# Fitting a two-helix minibinder to HlyU

How does a small protein hold on to a surface that is part grease and part charge? Hydrophobic side chains favor burial, but covering a charged neighbor costs energy unless it receives a polar partner in place of water. That was the problem posed by this site on the transcriptional activator HlyU from Hyphomicrobiales, possibly represented here by a single domain.

The target sequence: MSLLKKLFGIGGASERPAAPTQEIEHNGFTIRATPFENGGRYQLCGIIVGSDGVEEKFIRADAFGSLEEAVDMTFFKGKQIIDLRNARMPS

The starting binder, 71 residues long: DRRELRIAYRIAERLMKRVDRQLDFLARLAKREPLSGEERRRIKSIYKRLSAMASELFEIIEELKEALLGD

The predicted pose of the binder on its target:
């Protein structure tokens, strides 16, 4: 059952808006940008998905005035996390 | 009382910002310095621990926000 609930709220009672999720791939991982509104700004927040499907959420203190900035910075930070996990990046 | 909760909330936000600054510093250090494999392993371990702290601080901040809204 796909959760393609775009026609109407899925879960019904939840008021979490279904904002379009943006993703990029980096070194075999997927970075999903999930910024959310916080105090009139967009909080830096994302999920790293490994090839085994394990998801690890990350959040940082930064918040931005536009969704586009928050998404860009989420991807930038996600790449840093992935690069640090791959101890062999530098040869 | 609600004033104390707001103070606790602001303190938690400041702590999270400081942890985030340390995460940025470690990432830059690991990328720009010629580090040994042992040094890189240590930096990765510290980074992972600080990243987990940021996630915990976020949850604390959300709980404080809920308490402030529920009052």
């Amino acid at each position: 059952m796909s959760l393609l609930k775009k026609l109407f709220g899925i879960g019904g009672a939840s008021e979490r808006p279904a904002a379009p999720t943006q993703e990029i791939e980096h070194n075999g991982f997927t970075i999903r940008a999930t910024p959310f509104e916080n105090g009139g700004r967009y909080q830096l927040c994302g999920i790293i998905v490994g090839s085994d499907g394990v998801e690890e959420k990350f959040i940082r203190a930064d918040a931005f005035g536009s969704l586009e900035e928050a998404v860009d910075m989420t991807f930038f930070k996600g790449k840093q996390i992935i690069d640090l996990r791959n101890a062999r990046m530098p040869s | 009382d609600r004033r104390e909760l707001r103070i606790a909330y602001r303190i938690a936000e400041r702590l999270m910002k400081r942890v985030d600054r340390q995460l940025d510093f470690l990432a830059r250090l690991a990328k720009r310095e010629p580090l040994s494999g042992e040094e890189r392993r240590r930096i990765k371990s510290i980074y992972k621990r600080l990243s987990a702290m940021a996630s915990e601080l976020f949850e604390i901040i959300e709980e404080l926000k809920e308490a402030l809204l529920g009052d």

All structures and binding outcomes here were computed, and none was measured. Each trial edited the current lead, initially the starting binder, and was compared with it. Edited positions always belong to the binder.

## Trial 1

We began with M16→V + K17→Y + D20→Q + Y47→E. On the first helix, M16 lay against target I59, R60 and A61, K17 touched A61, and D20 formed a salt bridge with R60. On the second, Y47 hydrogen-bonded to target R60 and covered I81 and L84.

For this variant, predicted binding deteriorated. No reliable pose emerged. Losing both the salt bridge and the aromatic ring may have hurt, but the edits could not be separated.

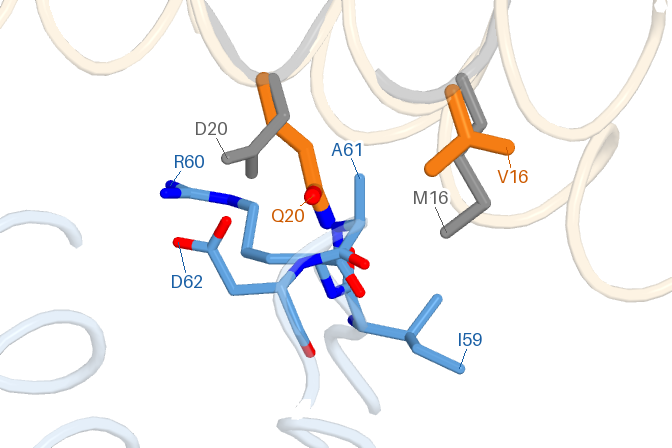
D20→Q and M16→V, overlaid on the earlier pose near target I59, R60, A61 and D62, with old side chains gray, new ones orange and target residues blue. The close-ups each come from a single predicted structure, whose polar contacts are dashed; the discussion ignores those that don't recur across predictions.

## Trial 2

Next came I7→R + M16→L + D20→T + Y47→F. I7 had no steady partner, while the other three all touched target R60.

The variant was predicted to bind less strongly, and its placement was uncertain. Phenylalanine kept the ring but lacked tyrosine's hydroxyl, and threonine lacked aspartate's charge, so R60 may have been left short of polar partners.

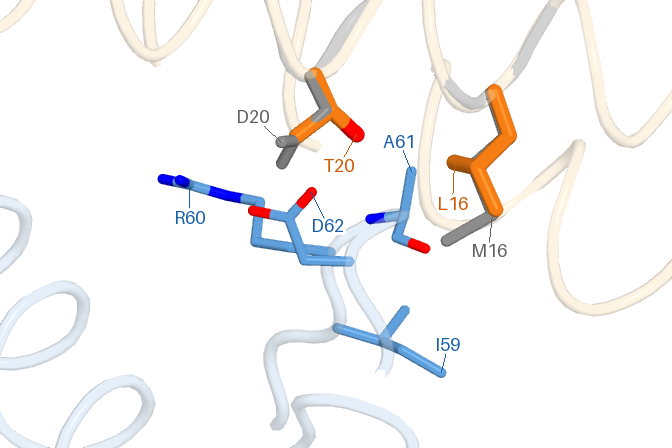
D20→T and M16→L, overlaid on the earlier pose near target I59, R60, A61 and D62.

## Trial 3

A27→K changed a lone alanine, late in the first helix, that rested against target Q80.

The modelled bond was weaker than in the current lead, with no dependable pose. Lysine plausibly brought an unwelcome positive charge near target K77 and R60.

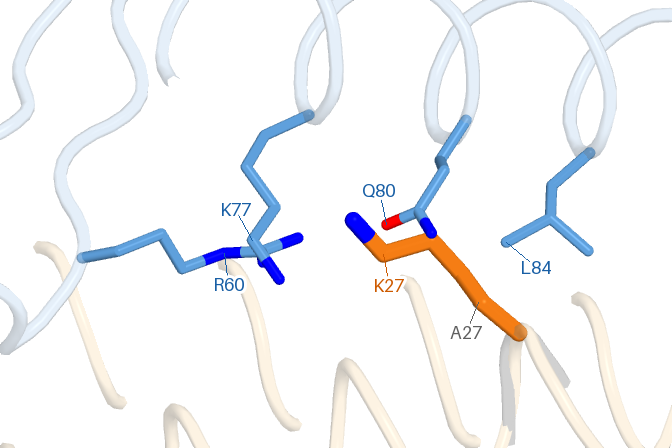
A27→K, overlaid on the earlier pose near target R60, K77, Q80 and L84.

## Trial 4

In A12→V + D20→N + E62→Q, only D20 had steady contacts. It touched target A61 and paired with R60, but also sat near the like charge of target D62.

This binder was predicted to grip worse and found no clear pose. Asparagine would remove attraction and repulsion together, and the result could not tell us which mattered more.

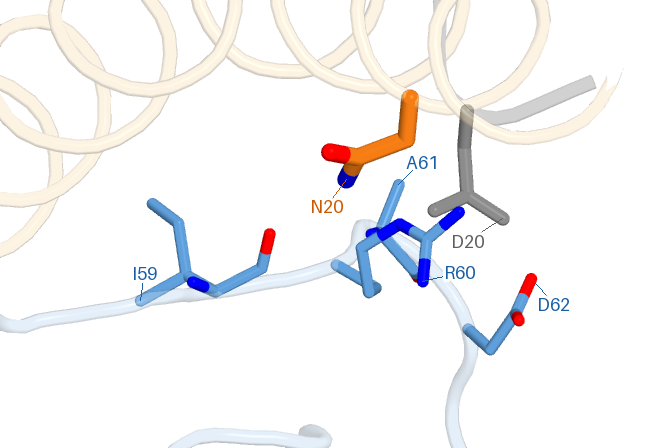
D20→N beside target I59, R60, A61 and D62.

## Trial 5

D20→N + Y47→L + S55→K altered both polar partners of target R60, along with a second-helix serine that grazed target K57 and I59.

Computationally, the variant bound unfavorably compared with the current lead. Its pose was unresolved. Leucine could not supply tyrosine's hydrogen bond, and the new lysine may have repelled target K57.

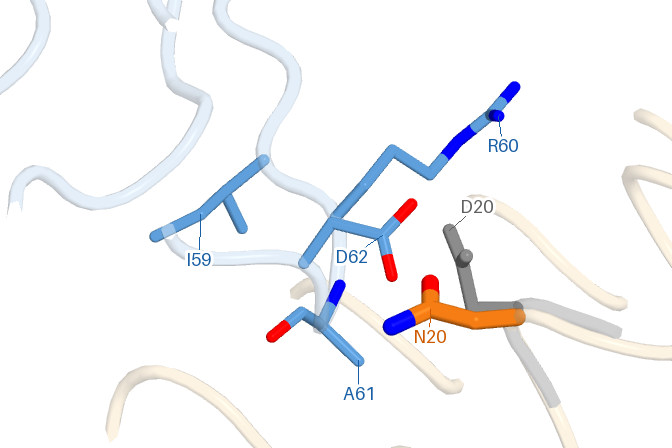
D20→N, overlaid on the earlier pose near target I59, R60, A61 and D62.

## Trial 6

F58→M replaced a second-helix ring that nestled against target F36 and I59.

Relative to the current lead, it was predicted to bind worse, without a trustworthy pose. Methionine is hydrophobic too, so this single edit suggested that the patch preferred a broad, rigid aromatic face.

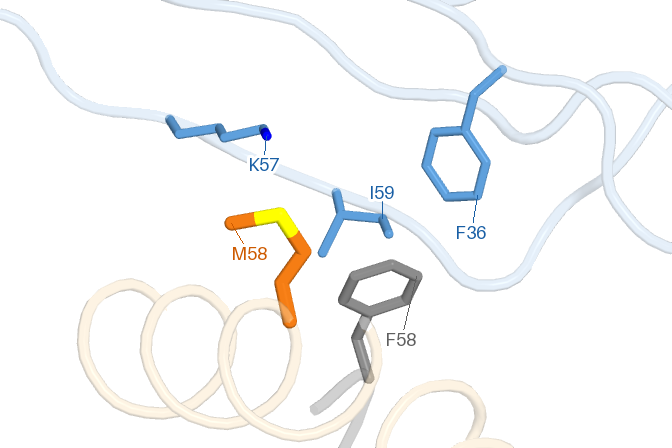
F58→M beside target F36, K57 and I59.

## Trial 7

We came to D20→N + K48→R + A54→M + E62→Q. D20 still paired with target R60, A54 just brushed target I59, and K48 and E62 had no steady partners.

Predicted binding improved, and this became the current lead. In a shifted pose, N20 hydrogen-bonded to the backbone of target A61, M54 reached R60 and A61, and R48 grazed R85. Target R60 lost its contacts with binder M16 and D24 but gained a hydrogen bond from S51.

D20→N and E62→Q had also appeared in trial 4, so their value may have depended on their company. Methionine filling the space beside position 54 was a plausible contributor, though never isolated.

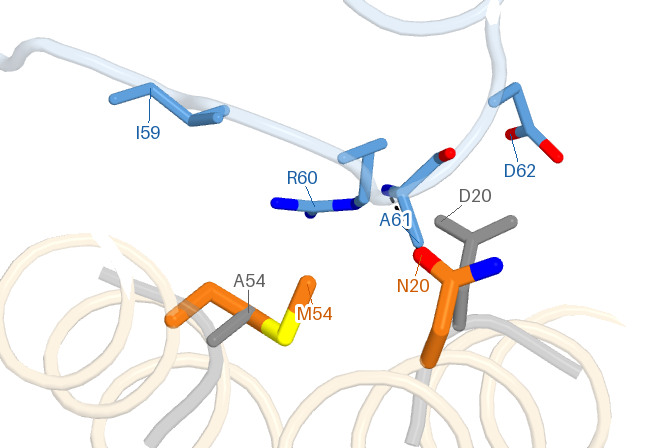
D20→N and A54→M beside target I59, R60, A61 and D62.

## Trial 8

L23→I + R48→Y + F58→M changed a leucine leaning on target R60, the arginine skimming R85, and the ring against F36 and I59.

The variant was predicted to bind far less strongly, and no credible pose remained. That agreed with the lone F58→M edit, although the other two may have added to the loss.

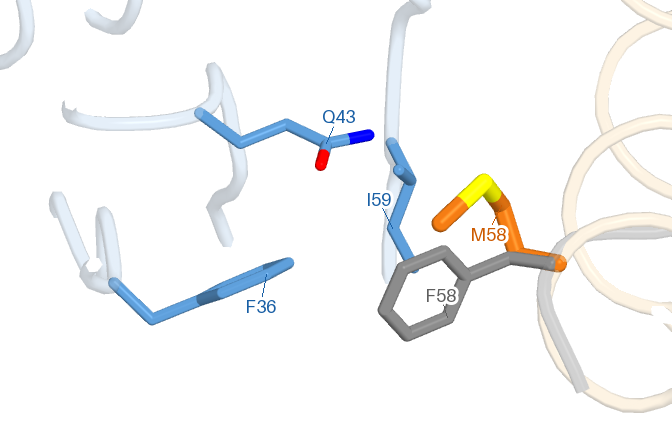
F58→M, overlaid on the earlier pose near target F36, Q43 and I59.

## Trial 9

S55→L addressed the serine that only skimmed target K57 and I59.

The modelled bond was stronger than in the current lead, and the edit was kept. Leucine settled against the target's K57, F58 and I59. As the pose shifted, binder F58 and Q62 also reached target L4 and L3, respectively. The gain belonged to this one edit, probably because leucine covered nonpolar strand surface that serine was too small to reach.

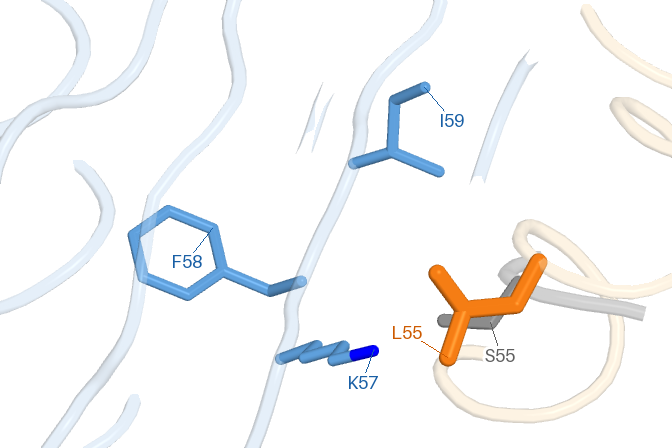
S55→L beside target K57, F58 and I59.

## Trial 10

Before M16→F + R49→E + S51→D, M16 touched target A61, R49 had no steady partner, and S51 hydrogen-bonded to target R60.

With these edits, the binder was predicted to grip better, and all three were carried forward. F16 lay against target R60 and A61, D51 formed a salt bridge with R60, and E49 stayed clear. A ring alongside the arginine and a carboxylate at its charged tip made chemical sense, though their contributions could not be divided.

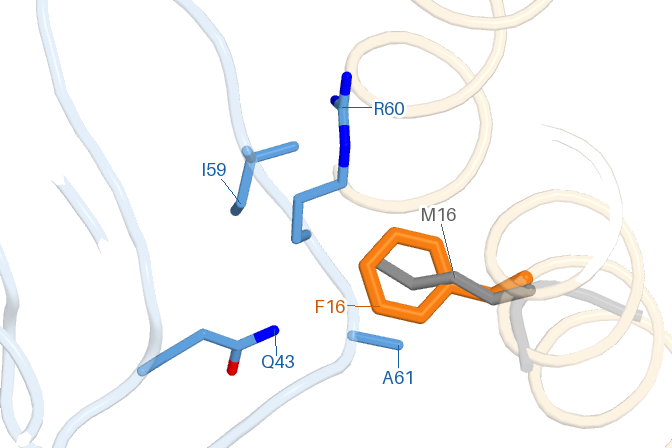
M16→F beside target Q43, I59, R60 and A61.

## Trial 11

L23→A + R41→M + K65→A involved the leucine on target R60, an arginine without steady contacts, and a lysine then only brushing target N38.

Computationally, this binder compared unfavorably with the current lead. A23 lost touch with the target, M41 found no partner, and A65 grazed target L4. The shifted pose brought binder F16 to target I59 and gave N20 a hydrogen bond to target D62, but these apparently did not repay the trimmed side chains.

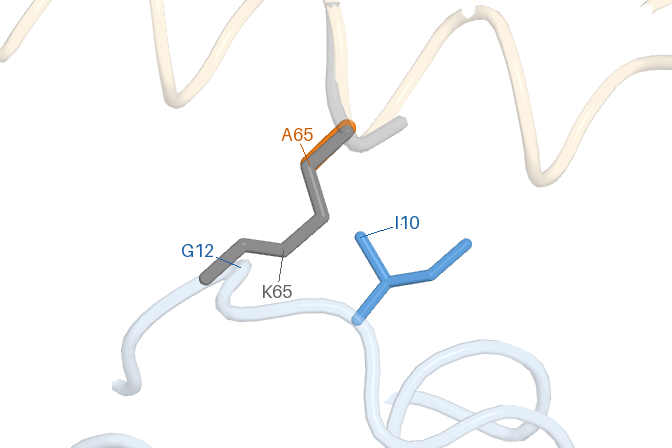
K65→A near target I10 and G12, with the old binder overlaid on the new pose.

## Trial 12

L23→Y + E33→M + L35→V changed that same leucine on target R60, plus two loop residues without steady contacts.

Relative to the current lead, predicted binding was far worse. Y23 touched target R60 and L84, and the loop residues remained unengaged. Some contacts appeared elsewhere, but binder Y47 lost its hydrogen bond to R60, A27 left Q80, and K44 left L84. Tyrosine may have crowded its neighbors, although the loop edits could also have disturbed the binder's fold.

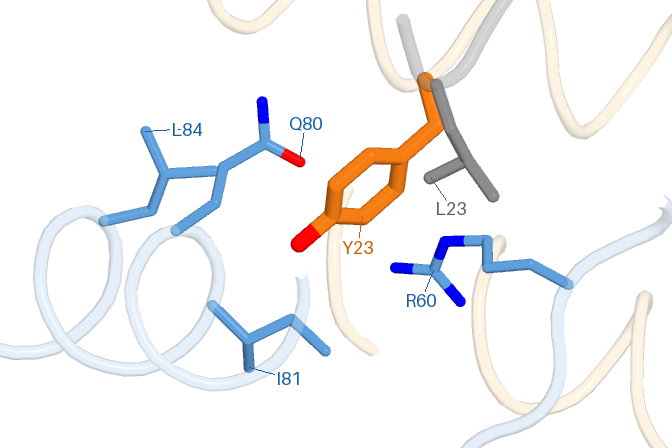
L23→Y beside target R60, Q80, I81 and L84.

## Trial 13

In A27→M + R41→D + E63→K, A27 rested on target Q80, R41 had no steady partner, and E63 skimmed target L3.

Predicted binding improved, making this the current lead. M27 spanned target Q80 and L84, neither D41 nor K63 made steady contact, and a pose shift brought binder R40 against target A87. Unlike the lysine of trial 3, methionine offered length without charge. That was a likely advantage, though the accompanying charge reversals may also have helped.

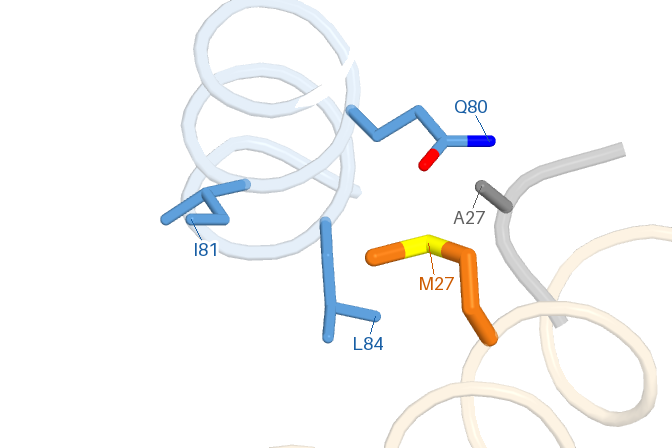
A27→M beside target Q80, I81 and L84.

## Trial 14

Then came Y47→L + M54→F + L64→V + D71→Q. Y47 linked target R60 with I81 and L84, M54 lay against I59 and R60, and the other two had no steady contacts.

The variant was predicted to bind far less strongly, with no convincing pose. Leucine lacked the hydroxyl, and a rigid ring may have fitted poorly at 54. Every variant replacing Y47 had fared worse, though always with other edits aboard.

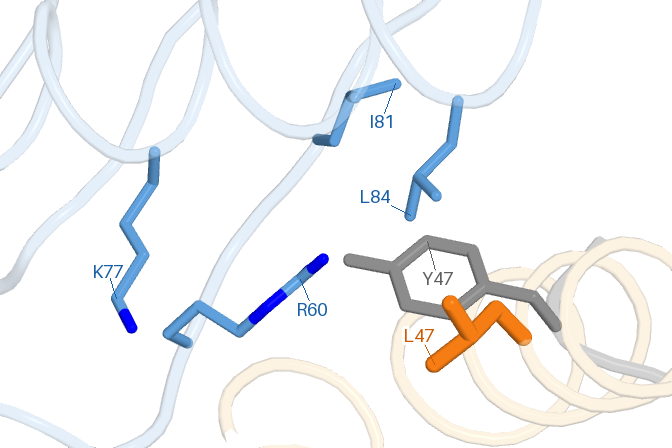
Y47→L beside target R60, K77, I81 and L84.

## Trial 15

M27→S + R40→K + F58→A changed the residues touching target Q80 and L84, A87, and F36 and I59, respectively.

The modelled bond was weaker than in the current lead. S27 only brushed its partners, K40 lost contact, and A58 touched target L3 and I59 but not F36. In the shifted pose, binder R48 and D51 engaged target R85, while K44 lost its hydrogen bond to that residue's backbone. Reduced hydrophobic coverage probably outweighed the new contacts.

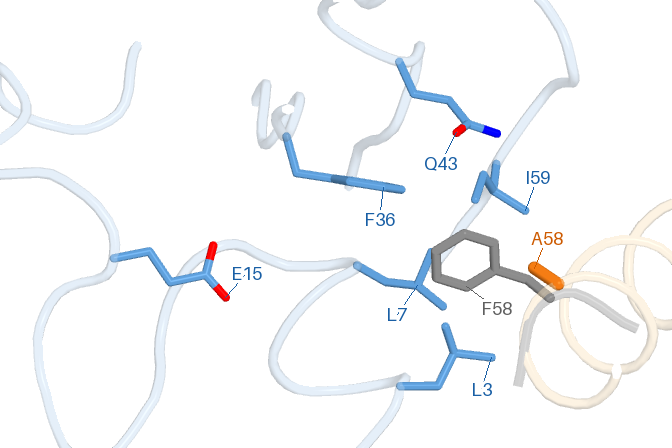
F58→A with target L3, L7, E15, F36, Q43 and I59.

## Trial 16

I7→R + Y9→L + L69→A changed three helical positions with no steady hold on the target.

This binder was predicted to grip about the same, and the current lead stayed. None of the replacements engaged the target either, which probably explained the indifference.

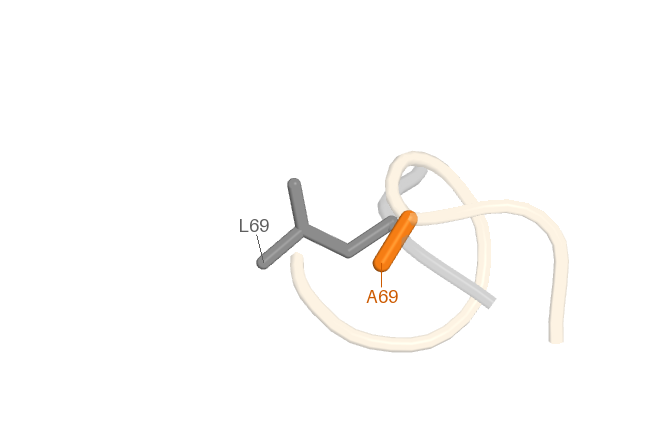
L69→A, with no target residue near enough to be drawn.

## What HlyU asked of a binder

The best design came from trial 13 and combined the edits of trials 7, 9, 10 and 13. It was predicted to bind far better than the start, with a confidently modelled interface.

Its sequence: DRRELRIAYRIAERLFKRVNRQLDFLMRLAKREPLSGEERDRIKSIYRELDAMMLELFEIIQKLKEALLGD

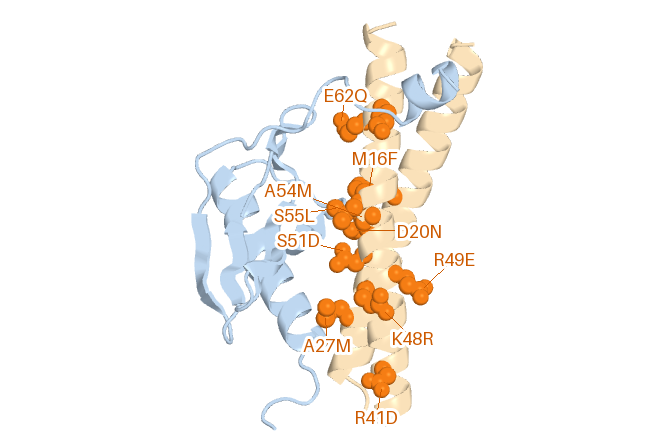
The final complex, with the target pale blue, the binder pale orange, and side chains differing from the start as orange spheres.

The predictions favored surrounding target R60 with both kinds of chemistry. Binder F16, L23 and M54 supplied nonpolar cover, D51 a salt bridge, and Y47 a hydrogen bond, while its ring covered target I81 and L84. A neutral amide at 20 suited the backbone of target A61 in this setting.

On the target's strands, they favored leucine at binder position 55, against K57 and I59, and an aromatic ring at 58, against F36 and I59. These preferences had the cleanest support, from single edits. On the helical side, an uncharged methionine at 27 reached target Q80 and L84. Around the edges, binder D24 paired with target K77, K44 and K65 hydrogen-bonded to the R85 backbone and N38, respectively, and R40 touched A87.

The predictions argued against lysine at 27 and against giving up the ring at 58. More tentatively, since the edits came in groups, they discouraged replacing Y47 or making L23 smaller or bulkier. Overall, they favored filling nonpolar gaps while keeping the polar partners of target R60 in place.